The starting design was a nanobody of 116 residues, modelled against a non-specific serine/threonine protein kinase. All the complexes described here were computed, and the binding outcomes are predictions drawn from them, not measurements.

Target sequence: MKVIKQGAEAVLKLDKNKIIKERVVKNYRIKEIDGRLRKFRTKRESNLLKKINFLNVPRVFRVDEKNMLIEMEFINGKLLKDFLKNSKNFKFDLIGKEVAKMHDNNIIHGDLTTTNIIIRNKVPYFIDFGLGFISHKIEDKAVDLYLLKQALTSSFPLLSKDVFNKILDGYKESKNYNEVIERLKKVEKRGHYKE

Starting nanobody: QVQLVESGGGLVQPRGSLRLSCAASGFWSRIEYISWYRQAPGKEREMVSTIIFFEDTTNYSDSVKGRFTISRDNAKNTVYLHMNSLKPEDTAVYYCNARVGHSSPWGQGTQVTVSS

Folding the sequences together gives this model.
Amino acid sequence: MKVIKQGAEAVLKLDKNKIIKERVVKNYRIKEIDGRLRKFRTKRESNLLKKINFLNVPRVFRVDEKNMLIEMEFINGKLLKDFLKNSKNFKFDLIGKEVAKMHDNNIIHGDLTTTNIIIRNKVPYFIDFGLGFISHKIEDKAVDLYLLKQALTSSFPLLSKDVFNKILDGYKESKNYNEVIERLKKVEKRGHYKE
Amino acid sequence: QVQLVESGGGLVQPRGSLRLSCAASGFWSRIEYISWYRQAPGKEREMVSTIIFFEDTTNYSDSVKGRFTISRDNAKNTVYLHMNSLKPEDTAVYYCNARVGHSSPWGQGTQVTVSS
Repeated sequence: MKVIKQGAEAVLKLDKNKIIKERVVKNYRIKEIDGRLRKFRTKRESNLLKKINFLNVPRVFRVDEKNMLIEMEFINGKLLKDFLKNSKNFKFDLIGKEVAKMHDNNIIHGDLTTTNIIIRNKVPYFIDFGLGFISHKIEDKAVDLYLLKQALTSSFPLLSKDVFNKILDGYKESKNYNEVIERLKKVEKRGHYKE
Repeated sequence: QVQLVESGGGLVQPRGSLRLSCAASGFWSRIEYISWYRQAPGKEREMVSTIIFFEDTTNYSDSVKGRFTISRDNAKNTVYLHMNSLKPEDTAVYYCNARVGHSSPWGQGTQVTVSS
């Protein structure tokens, strides 16, 4: 078993073709809450992943609530962030279509960034629903898109406008496209005034 | 990006009451918990009370149990701290802090002064 990522919330280990995600104690949290939050997020993430089999997401194999552990499919591909460093030839509208499908089912990713999308065989997959939740709110859908735009802009300032516009072209398939895009403009203005 | 603004502080007599407000703008649905902290002159900042959004429960420090109540109003995106039976040792700047994904923003604080 090999540790492949040690992050803010969890340790990811690769065991053959499975990912083992273990939520470990975090000293940046209030001590009295940490255990309950880790258990809550483990259960919510596993339940969410099982419900969203209509999306390109890892299959869940096993959940160990006692040890705050999820065993899931290893998506053997390139992170979008790494993909963009070396190649720009991809149908980025496919990402937008997948996000539209997710949002039309009222699923919020919660951490929709270039390190949480994997390209495998020209297909985009969403990973790490650790902050994911169910919401009908237009603002929550707009914030998901805002996070993706910020990740693109931060890492790829010259490419970000073109790539994000192609993602939005795919997002036009959302039932709520117009409302979400209008709200995204307001979310973006709020971010600018914080400078 | 959550911005937090405290209000409701002021001067109050011993055994009096105050209600502090922590108004959150942006990203309310992503808040995991909000805590009130206080800092008296020359002392370290200490936790007073926490409201845990994901399980809808509350915690209190021993120094305020039975006297303070934390609550929230989801329609107004606001957390309240109801302070009763106030004592001079409750004099401090009160801050709210939120846990939002990977960040923990702070408000600017509101002064509570209990006359001796």

Residues are numbered sequentially along each chain, not by an antibody convention. The nanobody's CDR1 did two jobs: Phe27, Ser29 and Arg30 sat against the target's Phe133, Asp140, Val143 and Asp144, while Glu32 and Tyr33 met the stretch from target Ile30 to Arg41. CDR2 lay along the helix carrying target Ile33, Arg36, Leu37 and Phe40, and CDR3 reached target Tyr28, Asp111 and Leu131. This design was the first template, meaning the best design so far, on which each replacement was made and against which it was judged.

## Trial 1: p.Phe54Val

Phe54, in the binder's CDR2, rested against target Ile33, Arg36, Leu37 and Phe40. Against the template, the p.Phe54Val variant lost heavily on predicted affinity. It could not be placed with confidence, so its contacts were unknown. Valine is hydrophobic but short, and probably could not span the helix face as the ring had.

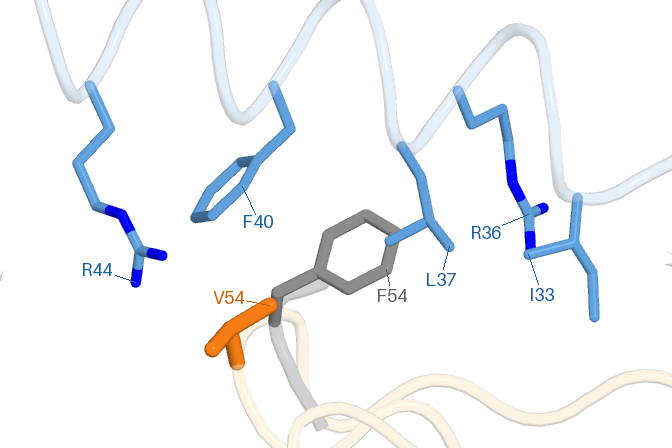
p.Phe54Val beside target Ile33, Arg36, Leu37 and Phe40, with the old side chain gray, the new one orange and target residues blue. Each close-up shows one of several predicted models, with close polar atoms joined by dashes; the text goes by what most predictions agree on, which may be fewer bonds.

## Trial 2: p.Phe54Tyr

The replacement p.Phe54Tyr added a hydroxyl to the ring lying on those four helix residues. In the model, it appeared to impair binding severely, and no reliable pose emerged. Aromatic character was evidently not enough: the hydroxyl may have lacked room, or a polar partner to make up for the water it would shed.

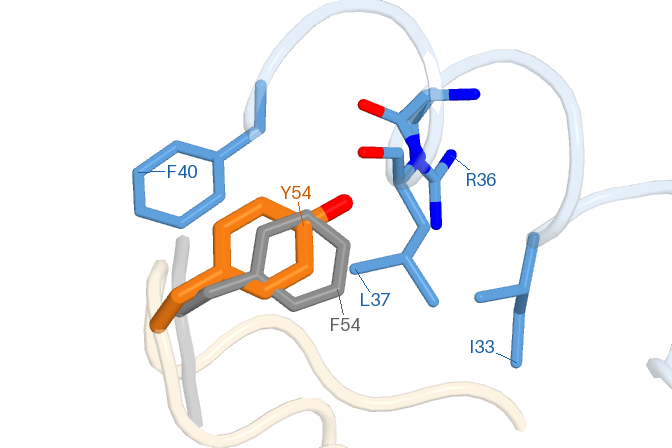
p.Phe54Tyr with target Ile33, Arg36, Leu37 and Phe40.

## Trial 3: p.Glu55Tyr

The binder's neighbouring Glu55 leaned on target Arg36 and formed a salt bridge with it. With p.Glu55Tyr, the target was expected to be held more weakly. The variant's position was uncertain, but the lost charge pair was a likely cause. Tyrosine can stack on arginine, yet cannot balance its charge.

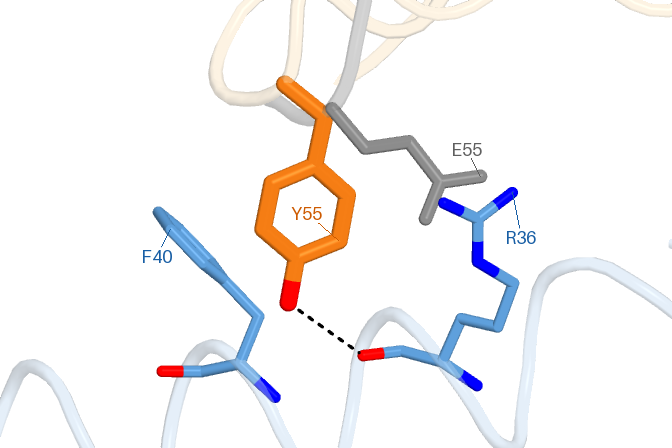
p.Glu55Tyr near target Arg36 and Phe40.

## Trial 4: p.Asp56Asn

Asp56, also in CDR2, had no persistent contact with the target. Relative to the template, p.Asp56Asn did not appreciably alter the predicted association. Asparagine made no lasting contact either, so this charge probably lay too far away to matter. The template stayed as it was.

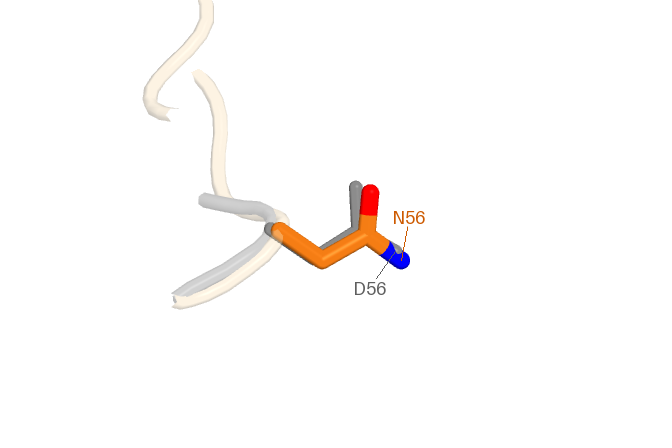
p.Asp56Asn, with no target residue near enough to draw.

## Trial 5: p.Tyr33Gln

The binder's Tyr33, in CDR1, lay against target Ile30 and Ile33. The p.Tyr33Gln variant lost to the template on computed affinity. Glutamine found no stable partner, and the nanobody shifted. Its Phe27 gained contacts with target Ile108, Gly110 and Phe133, but its Arg30 left Phe133, and hydrogen bonds broke from its Ser29 to target Asp140 and its His102 to target Asp111. The ring's fit against the isoleucines had probably steadied the whole pose.

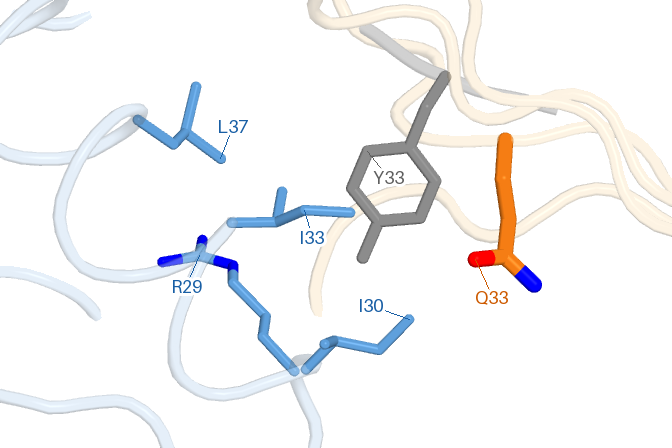
p.Tyr33Gln among target Arg29, Ile30, Ile33 and Leu37.

## Trial 6: p.Ile52Ser

Ile52, in CDR2, touched target Ile33. The replacement p.Ile52Ser appeared to have little effect on modelled binding and was not kept. Serine lost that contact, while binder Phe27 picked up target Tyr146 and binder Thr50 picked up target Ile30. Either these gains compensated, or the isoleucine had contributed little.

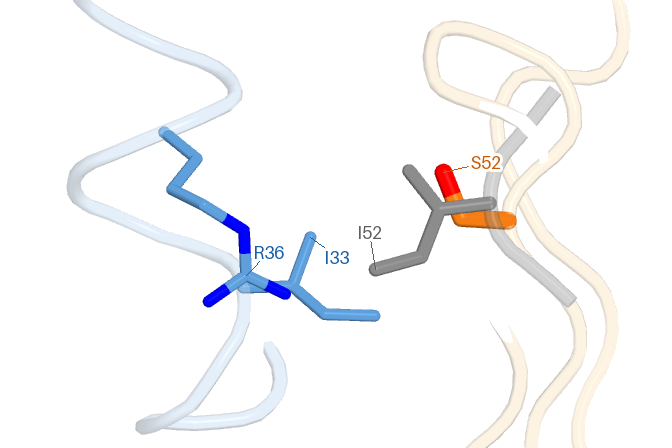
p.Ile52Ser opposite target Ile33 and Arg36.

## Trial 7: p.Arg99Lys

Arg99, in the binder's CDR3, lay against target Tyr28. With p.Arg99Lys, the target was predicted to be held about equally tightly, so the template stood. Lysine touched target Leu37 instead and brought its positive charge close to target Arg41, which gained a hydrogen bond to the backbone of binder Gly101. The repulsion and the new bond may have roughly cancelled.

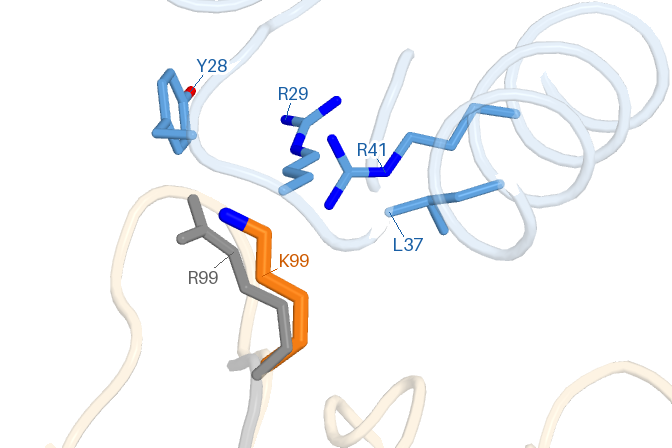
p.Arg99Lys among target Tyr28, Arg29, Leu37 and Arg41.

## Trial 8: p.Asn59Thr

Asn59, in CDR2, only grazed target Ile33 and Arg36. Relative to the template, p.Asn59Thr left the computed association essentially unchanged, and it was not carried forward. Threonine made no consistent contact, suggesting that this position at the rim had little to lose.

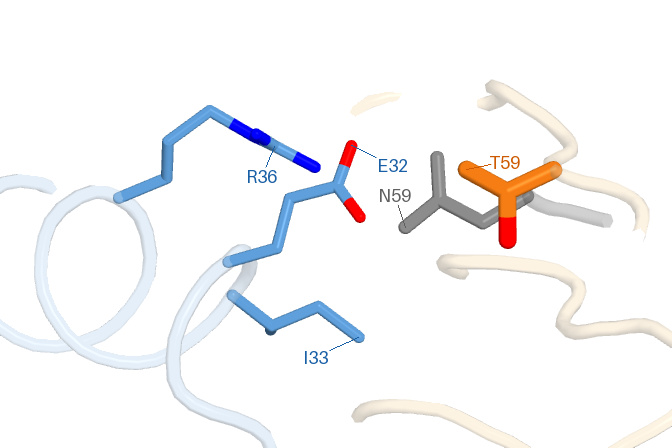
p.Asn59Thr near target Glu32, Ile33 and Arg36.

## Trial 9: p.Ile52Val

The replacement p.Ile52Val trimmed one carbon from the binder side chain resting on target Ile33. The variant roughly tied with the template on predicted affinity and was set aside. Valine kept the contact, while binder Glu32 settled against target Arg41 and binder Thr50 against target Ile30. With serine also tolerated, position 52 seemed undemanding.

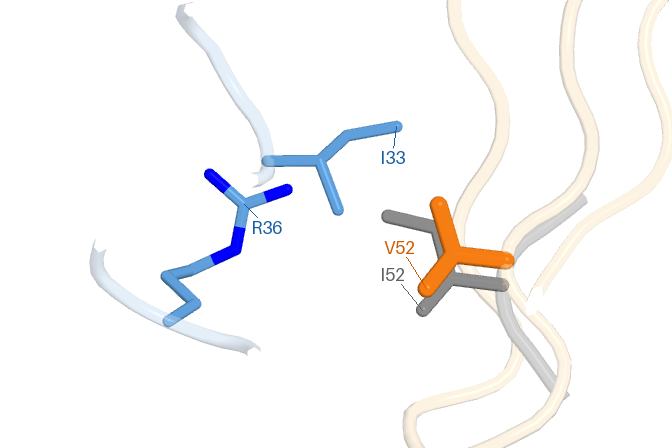
p.Ile52Val opposite target Ile33 and Arg36.

## Trial 10: p.Tyr33Glu

The replacement p.Tyr33Glu put an acid in place of the binder ring that covered target Ile30 and Ile33. It appeared to impair predicted binding greatly, leaving no trustworthy pose. Like glutamine, glutamate gave up the ring, and it probably paid a further price for pressing a charge against hydrophobic side chains, despite the target arginines nearby.

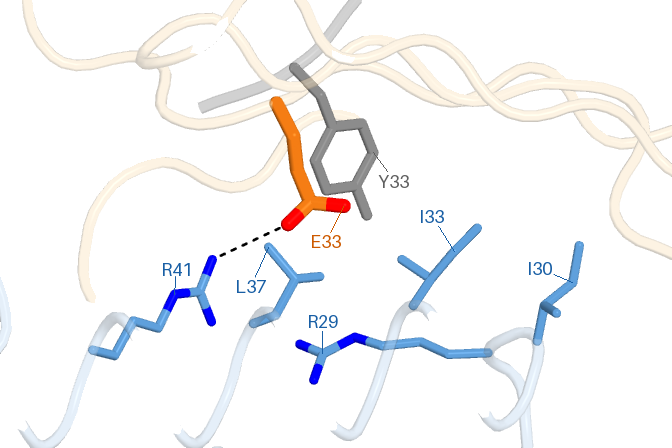
p.Tyr33Glu among target Arg29, Ile30, Ile33, Leu37 and Arg41.

## Trial 11: p.Phe54Ser

The replacement p.Phe54Ser exchanged the binder's ring on target Ile33, Arg36, Leu37 and Phe40 for a small polar group. The target was expected to be held far more weakly, and the model settled on no dependable arrangement. Taken with valine and tyrosine, this suggested a site needing both bulk and a fully nonpolar side chain.

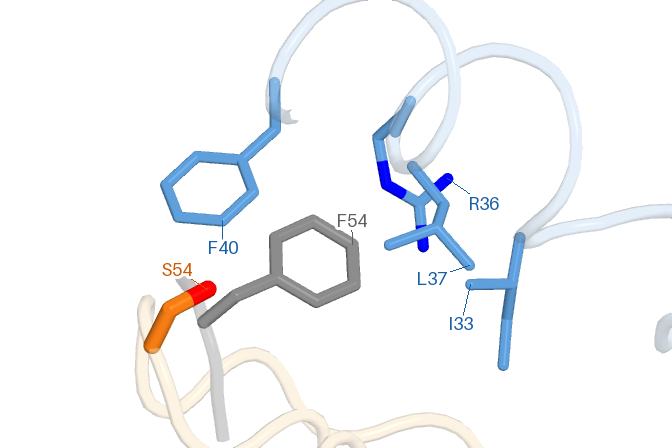
p.Phe54Ser laid onto the template's pose, with target Ile33, Arg36, Leu37 and Phe40.

## Trial 12: p.Ser29Asp

The binder's Ser29, in CDR1, touched target Phe133 and hydrogen-bonded to target Lys137 and Asp140. Relative to the template, p.Ser29Asp sharply weakened the predicted association. No convincing placement was found. Aspartate might pair with the lysine, but it would lose serine's hydrogen-bond donor and face the like charge of Asp140, which probably counted for more.

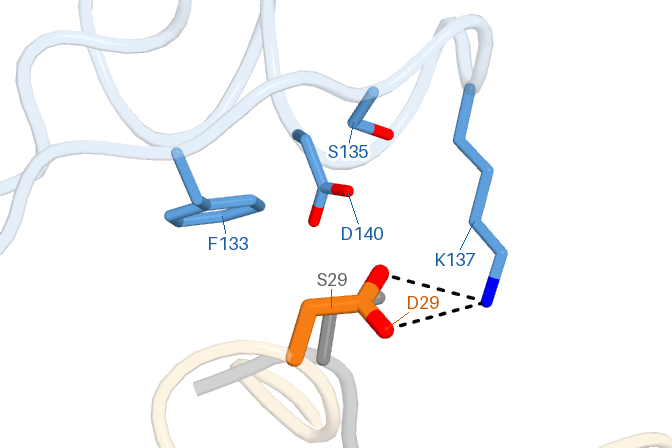
p.Ser29Asp beside target Phe133, Lys137 and Asp140.

## Trial 13: p.Arg99Leu

The replacement p.Arg99Leu put a nonpolar side chain where the binder's arginine had met target Tyr28. The variant won on predicted affinity and became the template. Leucine lay against target Arg29. Binder Tyr33 gained a hydrogen bond to the backbone of target Ile30, binder Thr50 touched that same residue, and the Gly101 backbone bonded to target Arg41.

The Thr50 and Gly101 contacts had each appeared in variants that merely tied, so neither seemed sufficient alone. More likely, leucine helped by preserving packing while removing a positive charge, which lysine had retained, from an arginine-rich surface.

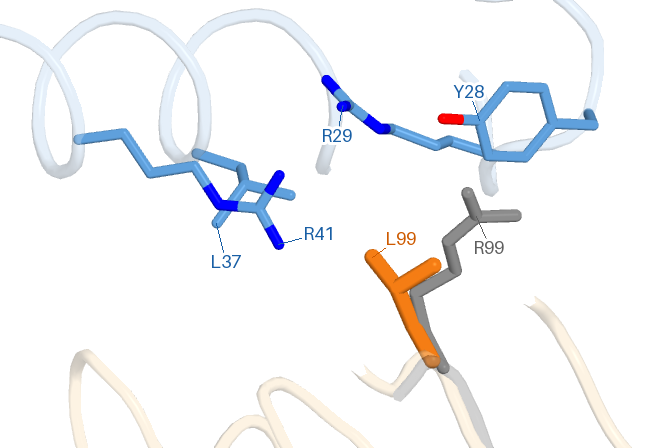
p.Arg99Leu among target Tyr28, Arg29, Leu37 and Arg41.

## Trial 14: p.Ser104Asn

Ser104, in CDR3, had no regular partner on the target. Made on the new template, p.Ser104Asn appeared to have no real effect on modelled binding and was not retained. Asparagine just brushed target Tyr28, probably too lightly to matter.

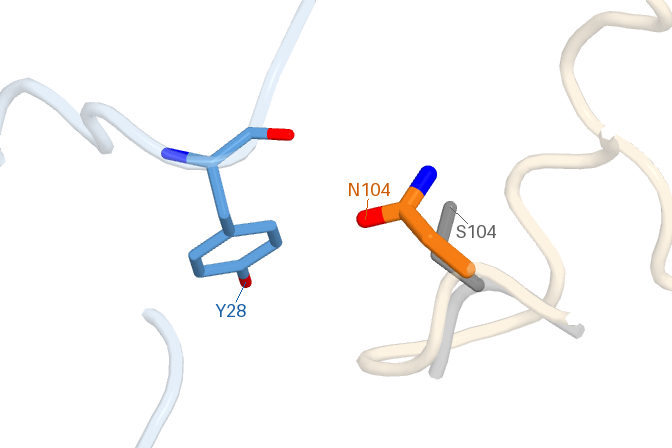
p.Ser104Asn near target Tyr28.

## Trial 15: p.Glu32Asp

In the template, the binder's Glu32, in CDR1, lay against target Leu37 and Arg41 and formed salt bridges with Arg41 and Arg44. With p.Glu32Asp, the target was predicted to be held more tightly, and the replacement was adopted. Aspartate kept the Leu37 contact and the Arg41 salt bridge, but lost the packing on Arg41 and the bridge to Arg44. The contacts therefore did not explain the gain, although a shorter, less flexible side chain may cost less to fix in place.

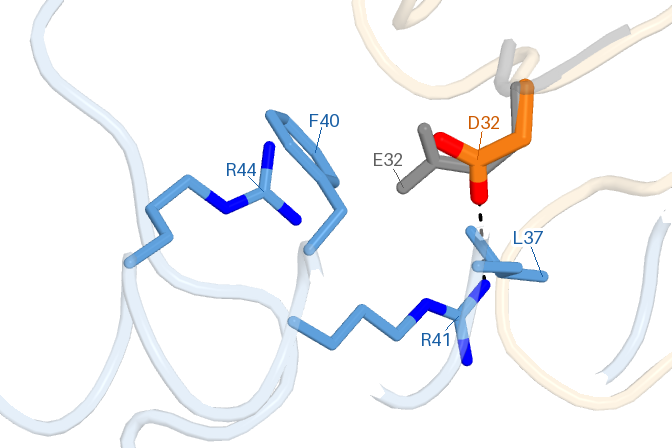
p.Glu32Asp with target Leu37, Phe40, Arg41 and Arg44.

## The best design and what the target favored

The best design carried p.Arg99Leu and p.Glu32Asp. Its predicted binding was far better than that of the starting design, with moderate confidence in the modelled interface.

Final nanobody: QVQLVESGGGLVQPRGSLRLSCAASGFWSRIDYISWYRQAPGKEREMVSTIIFFEDTTNYSDSVKGRFTISRDNAKNTVYLHMNSLKPEDTAVYYCNALVGHSSPWGQGTQVTVSS

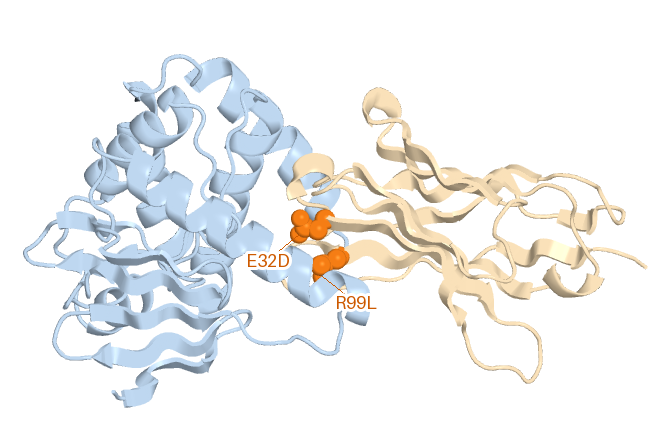
The whole final complex, with the target pale blue, the binder pale orange and the side chains changed by p.Glu32Asp and p.Arg99Leu as orange spheres.

The predictions favored two aromatic anchors on the binder: phenylalanine at 54, across the target's Ile33 to Phe40 helix face, and tyrosine at 33, against target Ile30 and Ile33. Around them, they favored acids facing target arginines, with glutamate at 55 for Arg36 and aspartate at 32 for Arg41. Leucine was preferred at 99, beside target Tyr28 and Arg29, and serine at 29, beside target Asp140.

Binder Phe27, Arg30 and His102 also made extensive contacts, including Arg30's salt bridge to target Asp144, but were never replaced, so their needs remained untested. Binder positions 52, 56, 59 and 104 tolerated the changes tried without predicted gain. The models argued against shrinking either anchor or making it more polar, giving up the acid at 55, placing an acid beside target Asp140, and keeping a positive charge at 99.